# Refining a minibinder against a Clp protease subunit

The target is the proteolytic subunit of the ATP-dependent Clp protease from Planctopirus limnophila, and the binder is a 64-residue miniprotein.

Target sequence: MKDELKNLGSDVTEVVIRINSVGGYVGEASAIYQLLKEHPANIHVKIDGEAISCASWIAMAGDKITIAEHGLMMVHDPSTWISGTADDLRKEAEVLDSYKEVIAGIYAARSGTDVEDVKKMMSDETWMTATQAKDKGFVDEISANKSKPEATNFKAVHIANWQMENIRRRQQLIEAANA

Starting binder: MSDLAEFLADVLENPDEVPGRRPYRAEDGGLAAIARRNPDGSLTLIIQLVEDEEEFDRFVRRYA

Predicted structure:
């Protein structure tokens, strides 16, 4: 059924995904990744500013991944907000562990980095410049676009402190990943 | 209510319907998306965080 619909859908040979997002939606991100990965068109992901958290591993679906010269990429452990009994919390921890395995596998497959090294990068909340991301294999090219304005309003230092965030900040998980 | 994955699936499966397609905006967050059919036949999907309605309106004007 879906394969037949894909065949009906098009002469599209290239899809360009432009990302400037701070992350947020683990379950939705998994669906988006699979959609892009299974599509027969050539997927070109362009990271215009930042690919943080879920946005960074969605970007891994690209057949070609380009990052802006002043772009940033960040990888970290999946997280969530939940209240409940101890059993509820334990079940959610297992779900997050499962997501971590999947996400780490995606990064490892893209970069050629050992999966255990990727898991450590995720636990450490690793920030990468465009050059670092390319050198580690997470992106293919750095866009040296002609003199376009750079994004000058991001807060890279504030983002680096997110793994030390207290409970009050968890309710802003989506927006907590902002530049 | 459709999510971003449903929006993207519809766009990828129906590229001829992309001109004039409504931009996507998440109900519970600030995520927005626009799809464009380029003159060379390729698709561009733009995904961006927008904080409020005014920023969404600017996003739509810039990329639609």

The site centres on a target strand running from E14 to S21, nearby loops, and a helical face bearing E28, I32 and L35. The binder's second strand pairs with the target strand, while its first helix lies against the helical face.

All structures and binding effects here are computational predictions, not experimental measurements. Each mutant is built from and compared with the reference, meaning the best design so far.

## 1. L45I

L45I is predicted to bind more tightly. Binder position 45, in the second strand, keeps its backbone hydrogen bonds to target V16 and R18. Leucine rests against target V15 and I17, whereas isoleucine retains only I17. The gain may therefore come from shape, since β-branched residues suit strands. The mutant becomes the reference.

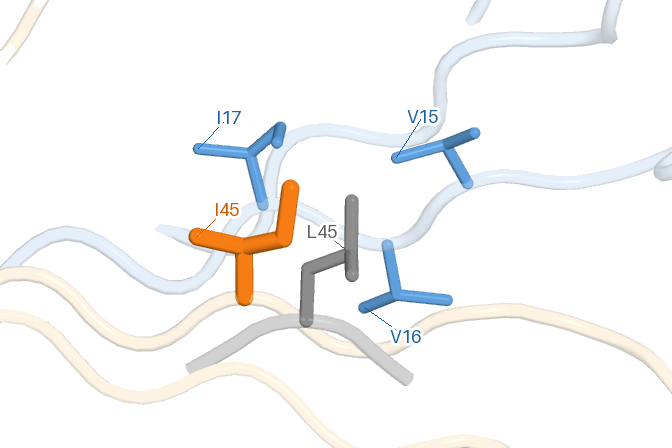
L45I beside target V15, V16 and I17, with the old side chain in gray, the new one in orange and target residues in blue. Dashes in these pictures mark polar contacts in a single prediction; the text follows the consensus of the predictions, so the two can differ.

## 2. D3S/I47L

Computed binding goes up with D3S/I47L. Binder D3, in a loop, places its negative charge near target E28; serine is neutral and only grazes that residue. In the second strand, L47 preserves the backbone bonds to target R18 and N20 and adds packing against I17. Less repulsion or better packing could be responsible, and the pose also shifts, so neither mutation can claim the credit. Both are carried forward.

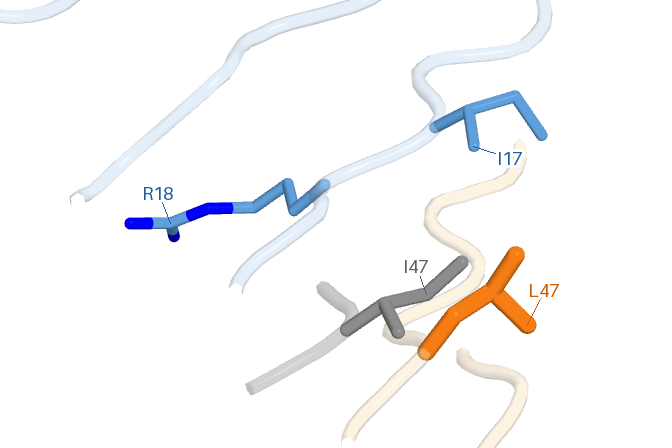
I47L with target I17 and R18.

## 3. L31F/L47K

The modelled interface deteriorates with L31F/L47K. In the binder's first strand, F31 presses against target S21 through G24, where leucine makes only glancing contact. K47 gains a hydrogen bond to target S21 but loses the I17 packing and the backbone bond to N20. Binder L8 also picks up target L35 and L36. Crowding at 31 or disturbed pairing at 47 may outweigh these additions, and the pair is dropped.

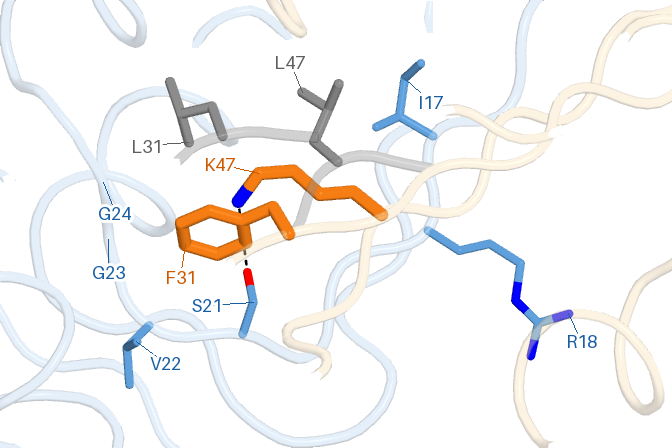
L47K and L31F with target I17, R18 and S21 through G24.

## 4. L8F

L8F is expected to help. On the binder's first helix, leucine contacts target I32, while phenylalanine reaches L36 as well. Binder L12 gains target L35 and binder T44 gains V16, although binder L43 loses V12. The larger ring plausibly fills the hydrophobic space against the target helix more completely. F8 joins the reference.

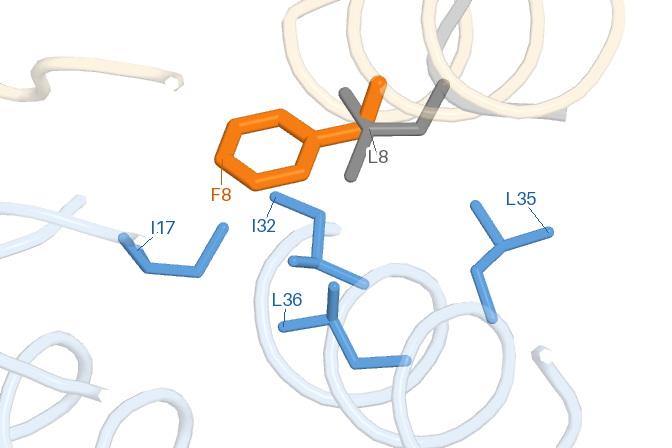
L8F among target I17, I32, L35 and L36.

## 5. A5I/R62P

A5I/R62P is predicted to bind more weakly. In the binder's first helix, A5 makes a backbone hydrogen bond to target E28; isoleucine trades this for packing against E28 and A31. In the second helix, proline loses the contact R62 has with target K148 and may disrupt the helix itself. Either mutation could be responsible, and neither is kept.

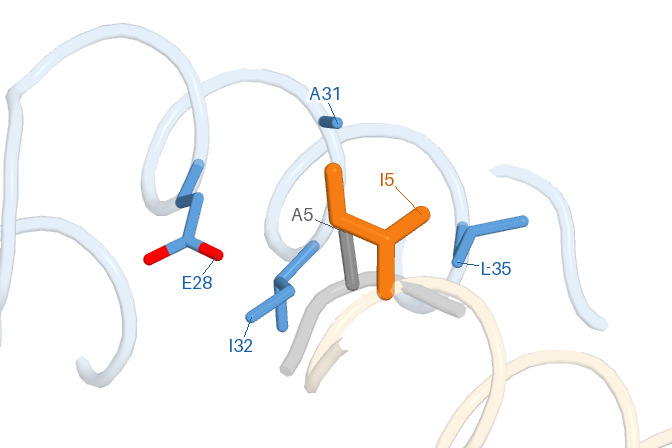
A5I near target E28, A31, I32 and L35.

## 6. L31M

Computed binding stays about level with L31M. Binder L31 skims target S21, G23 and G24, whereas methionine settles against S21. A flexible side chain seems to fit at this edge without adding much, so the reference keeps leucine.

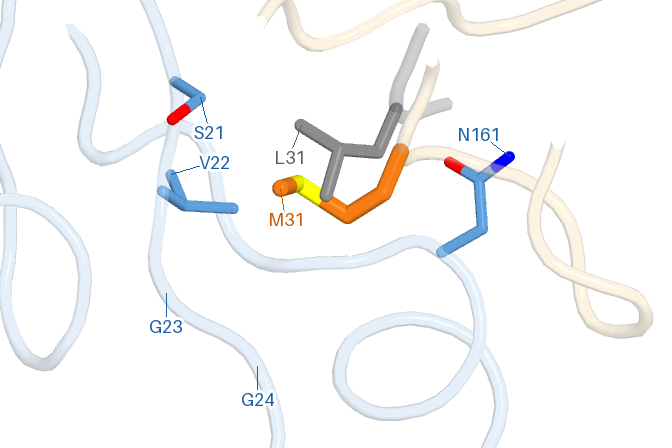
L31M with target S21 through G24 and N161.

## 7. L47E

L47E is expected to make little difference. The binder's backbone bonds to target R18 and N20 survive, and leucine's packing against S21 in the current reference gives way to a hydrogen bond with that residue. The new bond may roughly offset the cost of taking a carboxylate out of water. L47 stays.

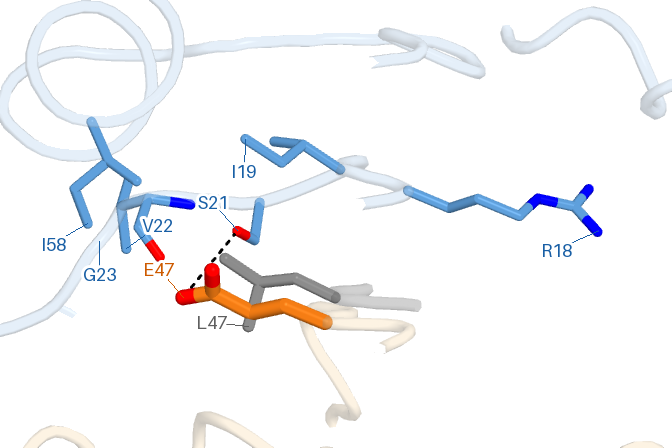
L47E with target R18, I19, S21, V22, G23 and I58.

## 8. L43F

L43F is expected to hurt. Binder position 43, in the second strand, still pairs with the backbone of target E14 and V16 and still contacts V15. The ring adds target V12, and binder L49 gains I159. These contacts do not explain the decline, though the ring may be an awkward fit. The mutation is discarded.

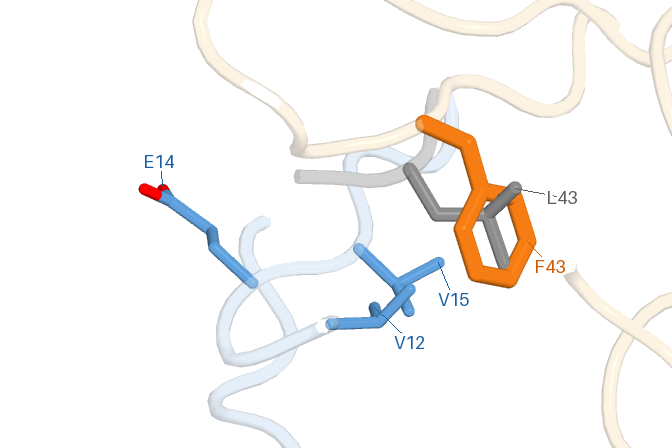
L43F beside target V12, E14 and V15.

## 9. D28R/E51R

The modelled interface improves with D28R/E51R. Both are binder loop positions. D28 hydrogen-bonds to target Y25, which arginine merely brushes, and E51 lightly touches target V157, while R51 has no lasting partner. Direct contacts thus offer no explanation. Replacing two acids with two bases may improve longer-range electrostatics, but their contributions cannot be separated. Both enter the reference.

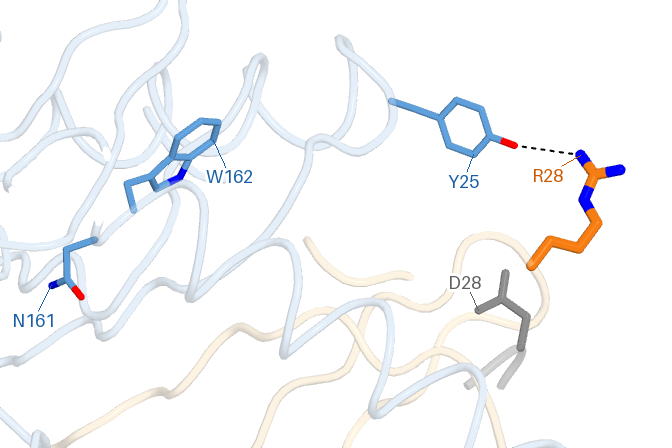
D28R near target Y25, N161 and W162.

## 10. L31F

With L31F alone, computed binding goes down. Binder L31 only grazes target S21 through G24, while phenylalanine lies firmly against the same stretch. Since methionine is tolerated, the rigid, bulky ring may be crowding this glycine-rich segment. That suggests F31 also contributed to the decline in mutant 3. The reference is unchanged.

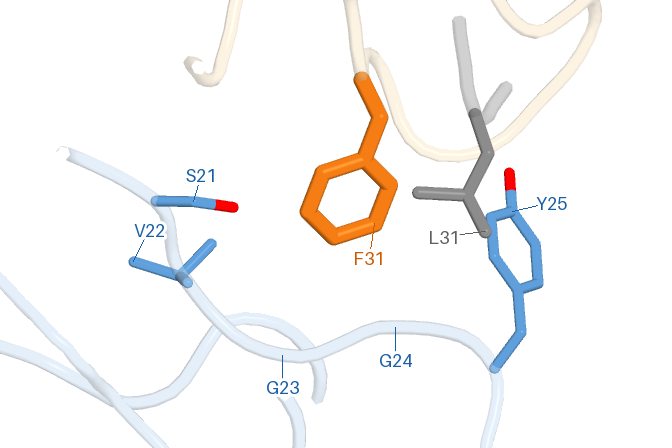
L31F against target S21 through Y25.

## 11. L31P

L31P leaves predicted binding essentially unchanged. Like leucine, proline makes only faint contact with target S21 through G24. Tolerance of such a different residue suggests that binder position 31 contributes little in this pose, provided it does not crowd the target. Leucine is retained.

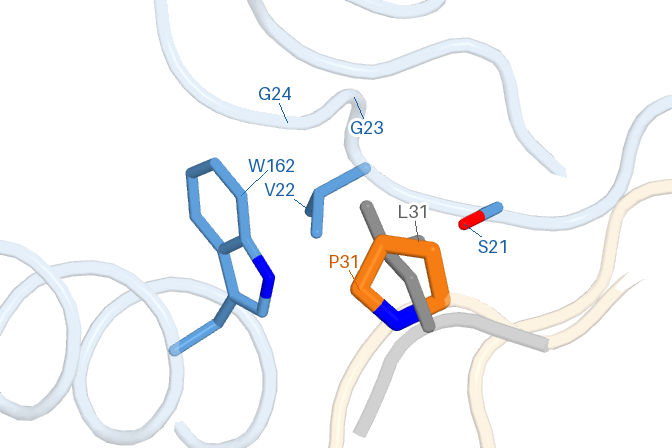
L31P near target S21 through G24 and W162, with the old binder laid onto the new pose.

## 12. L47D

L47D is predicted to bind much more weakly. Aspartate hydrogen-bonds to target S21 and the backbone of N20, but position 47 loses its backbone pairing with R18 and N20. Binder L49 also loses its backbone bond to N20, and binder T44 its contact with V16.

Charge alone is an unlikely cause, because glutamate is tolerated here. The shorter aspartate, a poor strand former, may compete for the target backbone and loosen the pairing. L47 remains.

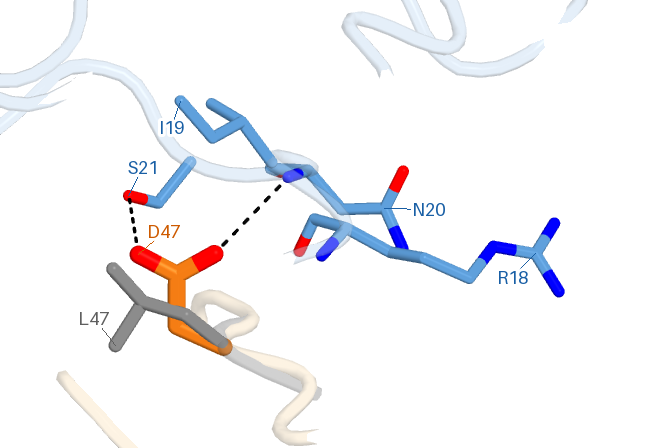
L47D with target R18 through S21, with the old binder laid onto the new pose.

## 13. R37L

The modelled interface is about as good with R37L. Binder R37, in the first strand, forms a salt bridge with target D11 in the starting design, but in this reference it only skirts G9, D11 and V12. Leucine keeps a light touch on V12. There seems to be little to lose here, and arginine stays.

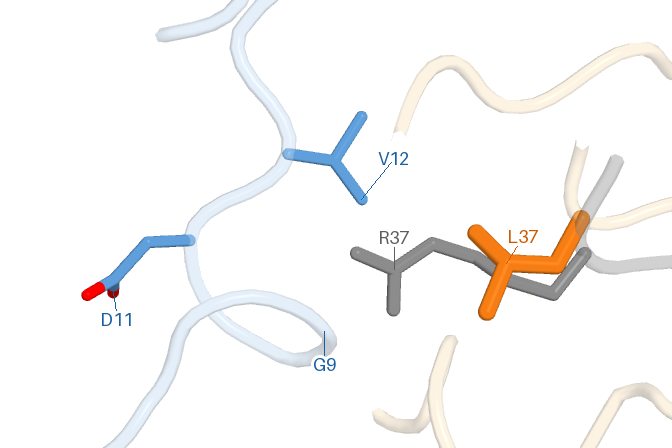
R37L near target G9, D11 and V12.

## 14. I34T/Q48D

Computed binding drops sharply with I34T/Q48D. Binder position 34, in the first strand, has no persistent target contact with either residue. In the second strand, Q48 brushes target N20 and S21, and aspartate only N20. The pose shifts, with binder L31 gaining target G23 and binder T44 losing V16.

Such small contact changes hardly account for the drop. Threonine might weaken the binder's fold, or aspartate might unsettle the pairing strand. Neither is carried forward.

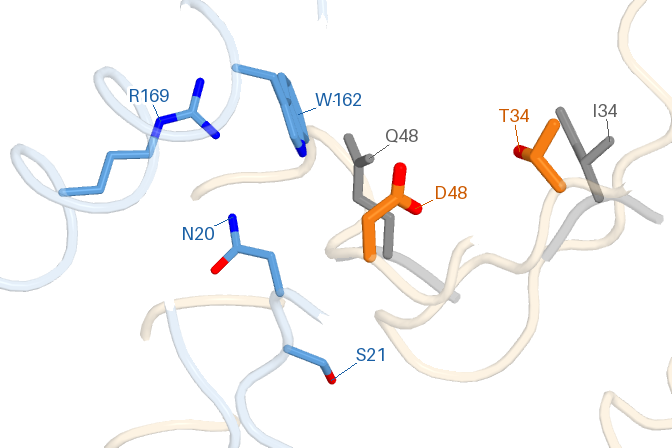
Q48D and I34T with target N20, S21, W162 and R169.

## 15. L12A

L12A is expected to hurt badly. From the binder's first helix, L12 nestles against target V15, L35 and H39, bridging the target's strand and helix. With alanine, the complex can no longer be modelled with confidence, so no new contacts can be described. A methyl group is probably too small to fill this anchoring site. L12 is kept.

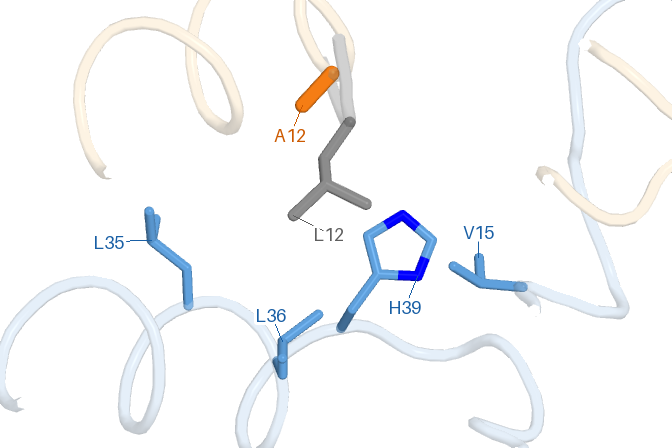
L12A with target V15, L35, L36 and H39, with the mutant laid onto the earlier design's pose.

## 16. L12D/R28H

L12D/R28H is also predicted to bind far more weakly, and again no reliable pose emerges. Aspartate puts a short, charged side chain where binder L12 meets target V15, L35 and H39. Histidine replaces a loop arginine that has only slight contact with target Y25. Given the alanine result, losing L12 is the likelier cause, although R28H is not tested alone. Both are dropped.

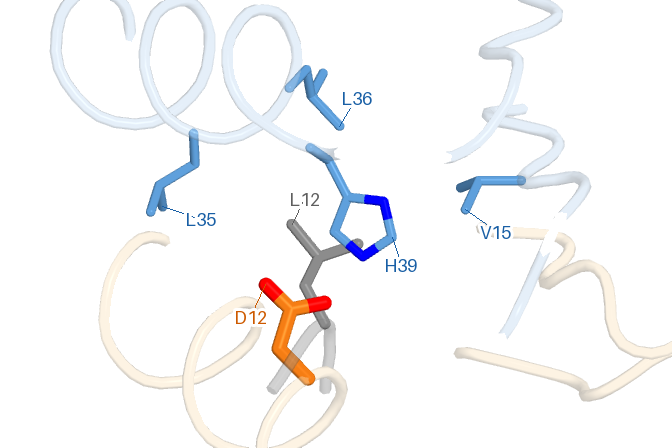
L12D with target V15, L35, L36 and H39, with the mutant laid onto the earlier design's pose.

## 17. L49D

Computed binding rises with L49D. In the binder's second strand, L49 offers only a backbone bond to target N20. Aspartate keeps it, fits against S21, and hydrogen-bonds to both S21 and the backbone of V22. The pose shifts, bringing binder L4, L31 and L47 against target Y25.

Unlike D47, D49 adds polar bonds while preserving the pairing, perhaps because it sits at the end of the paired stretch. It joins the reference.

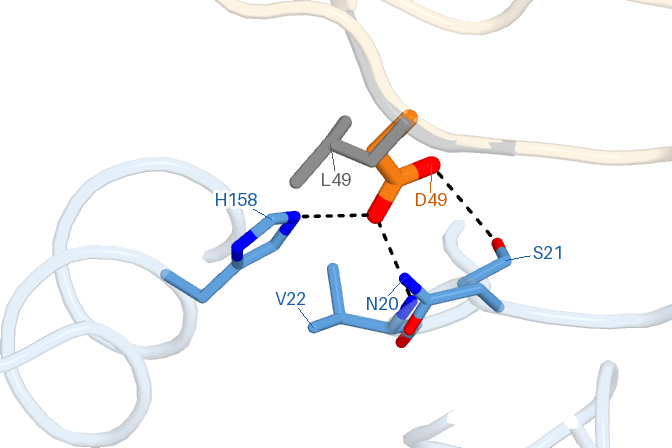
L49D with target N20, S21, V22 and H158, with the old binder laid onto the new pose.

## The resulting design

Mutant 17 is the best design overall, carrying D3S/L8F/D28R/L45I/I47L/L49D/E51R. It is predicted to bind far more tightly than the starting binder, and its interface is modelled with confidence.

Final binder: MSSLAEFFADVLENPDEVPGRRPYRAERGGLAAIARRNPDGSLTIILQDVRDEEEFDRFVRRYA

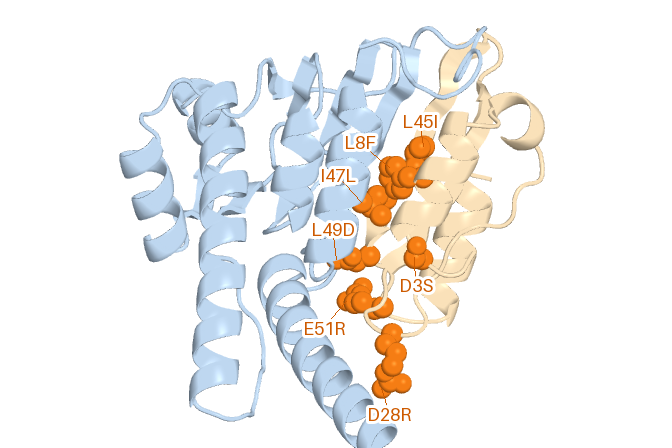
The whole final complex, with the target in pale blue, the binder in pale orange and side chains that differ from the start as orange spheres.

## What this target wants

The predictions favor unbroken backbone pairing between binder positions 43, 45, 47 and 49 and target E14, V16, R18 and N20. Along this strand they prefer leucine to phenylalanine at 43 and β-branched isoleucine at 45. Position 47 accepts leucine or glutamate, while aspartate at 49 supplies hydrogen bonds to target S21 and V22.

On the binder's first helix, they favor substantial hydrophobic side chains: phenylalanine at 8 against target I32, and leucine at 12 among target V15, L35, L36 and H39. Neutral serine at 3 and arginines at 28 and 51 belong to favorable pairs, but their individual value is unresolved. Position 37 tolerated leucine when tested, although R37 regains its salt bridge to target D11 in the final model.

The predictions argue against shrinking L12, placing aspartate at 47, or putting phenylalanine at 31 or 43, and against the combinations A5I/R62P and I34T/Q48D. Extra contact alone does not ensure better computed binding; it appears to pay only when the side chain fits and the strand pairing stays intact.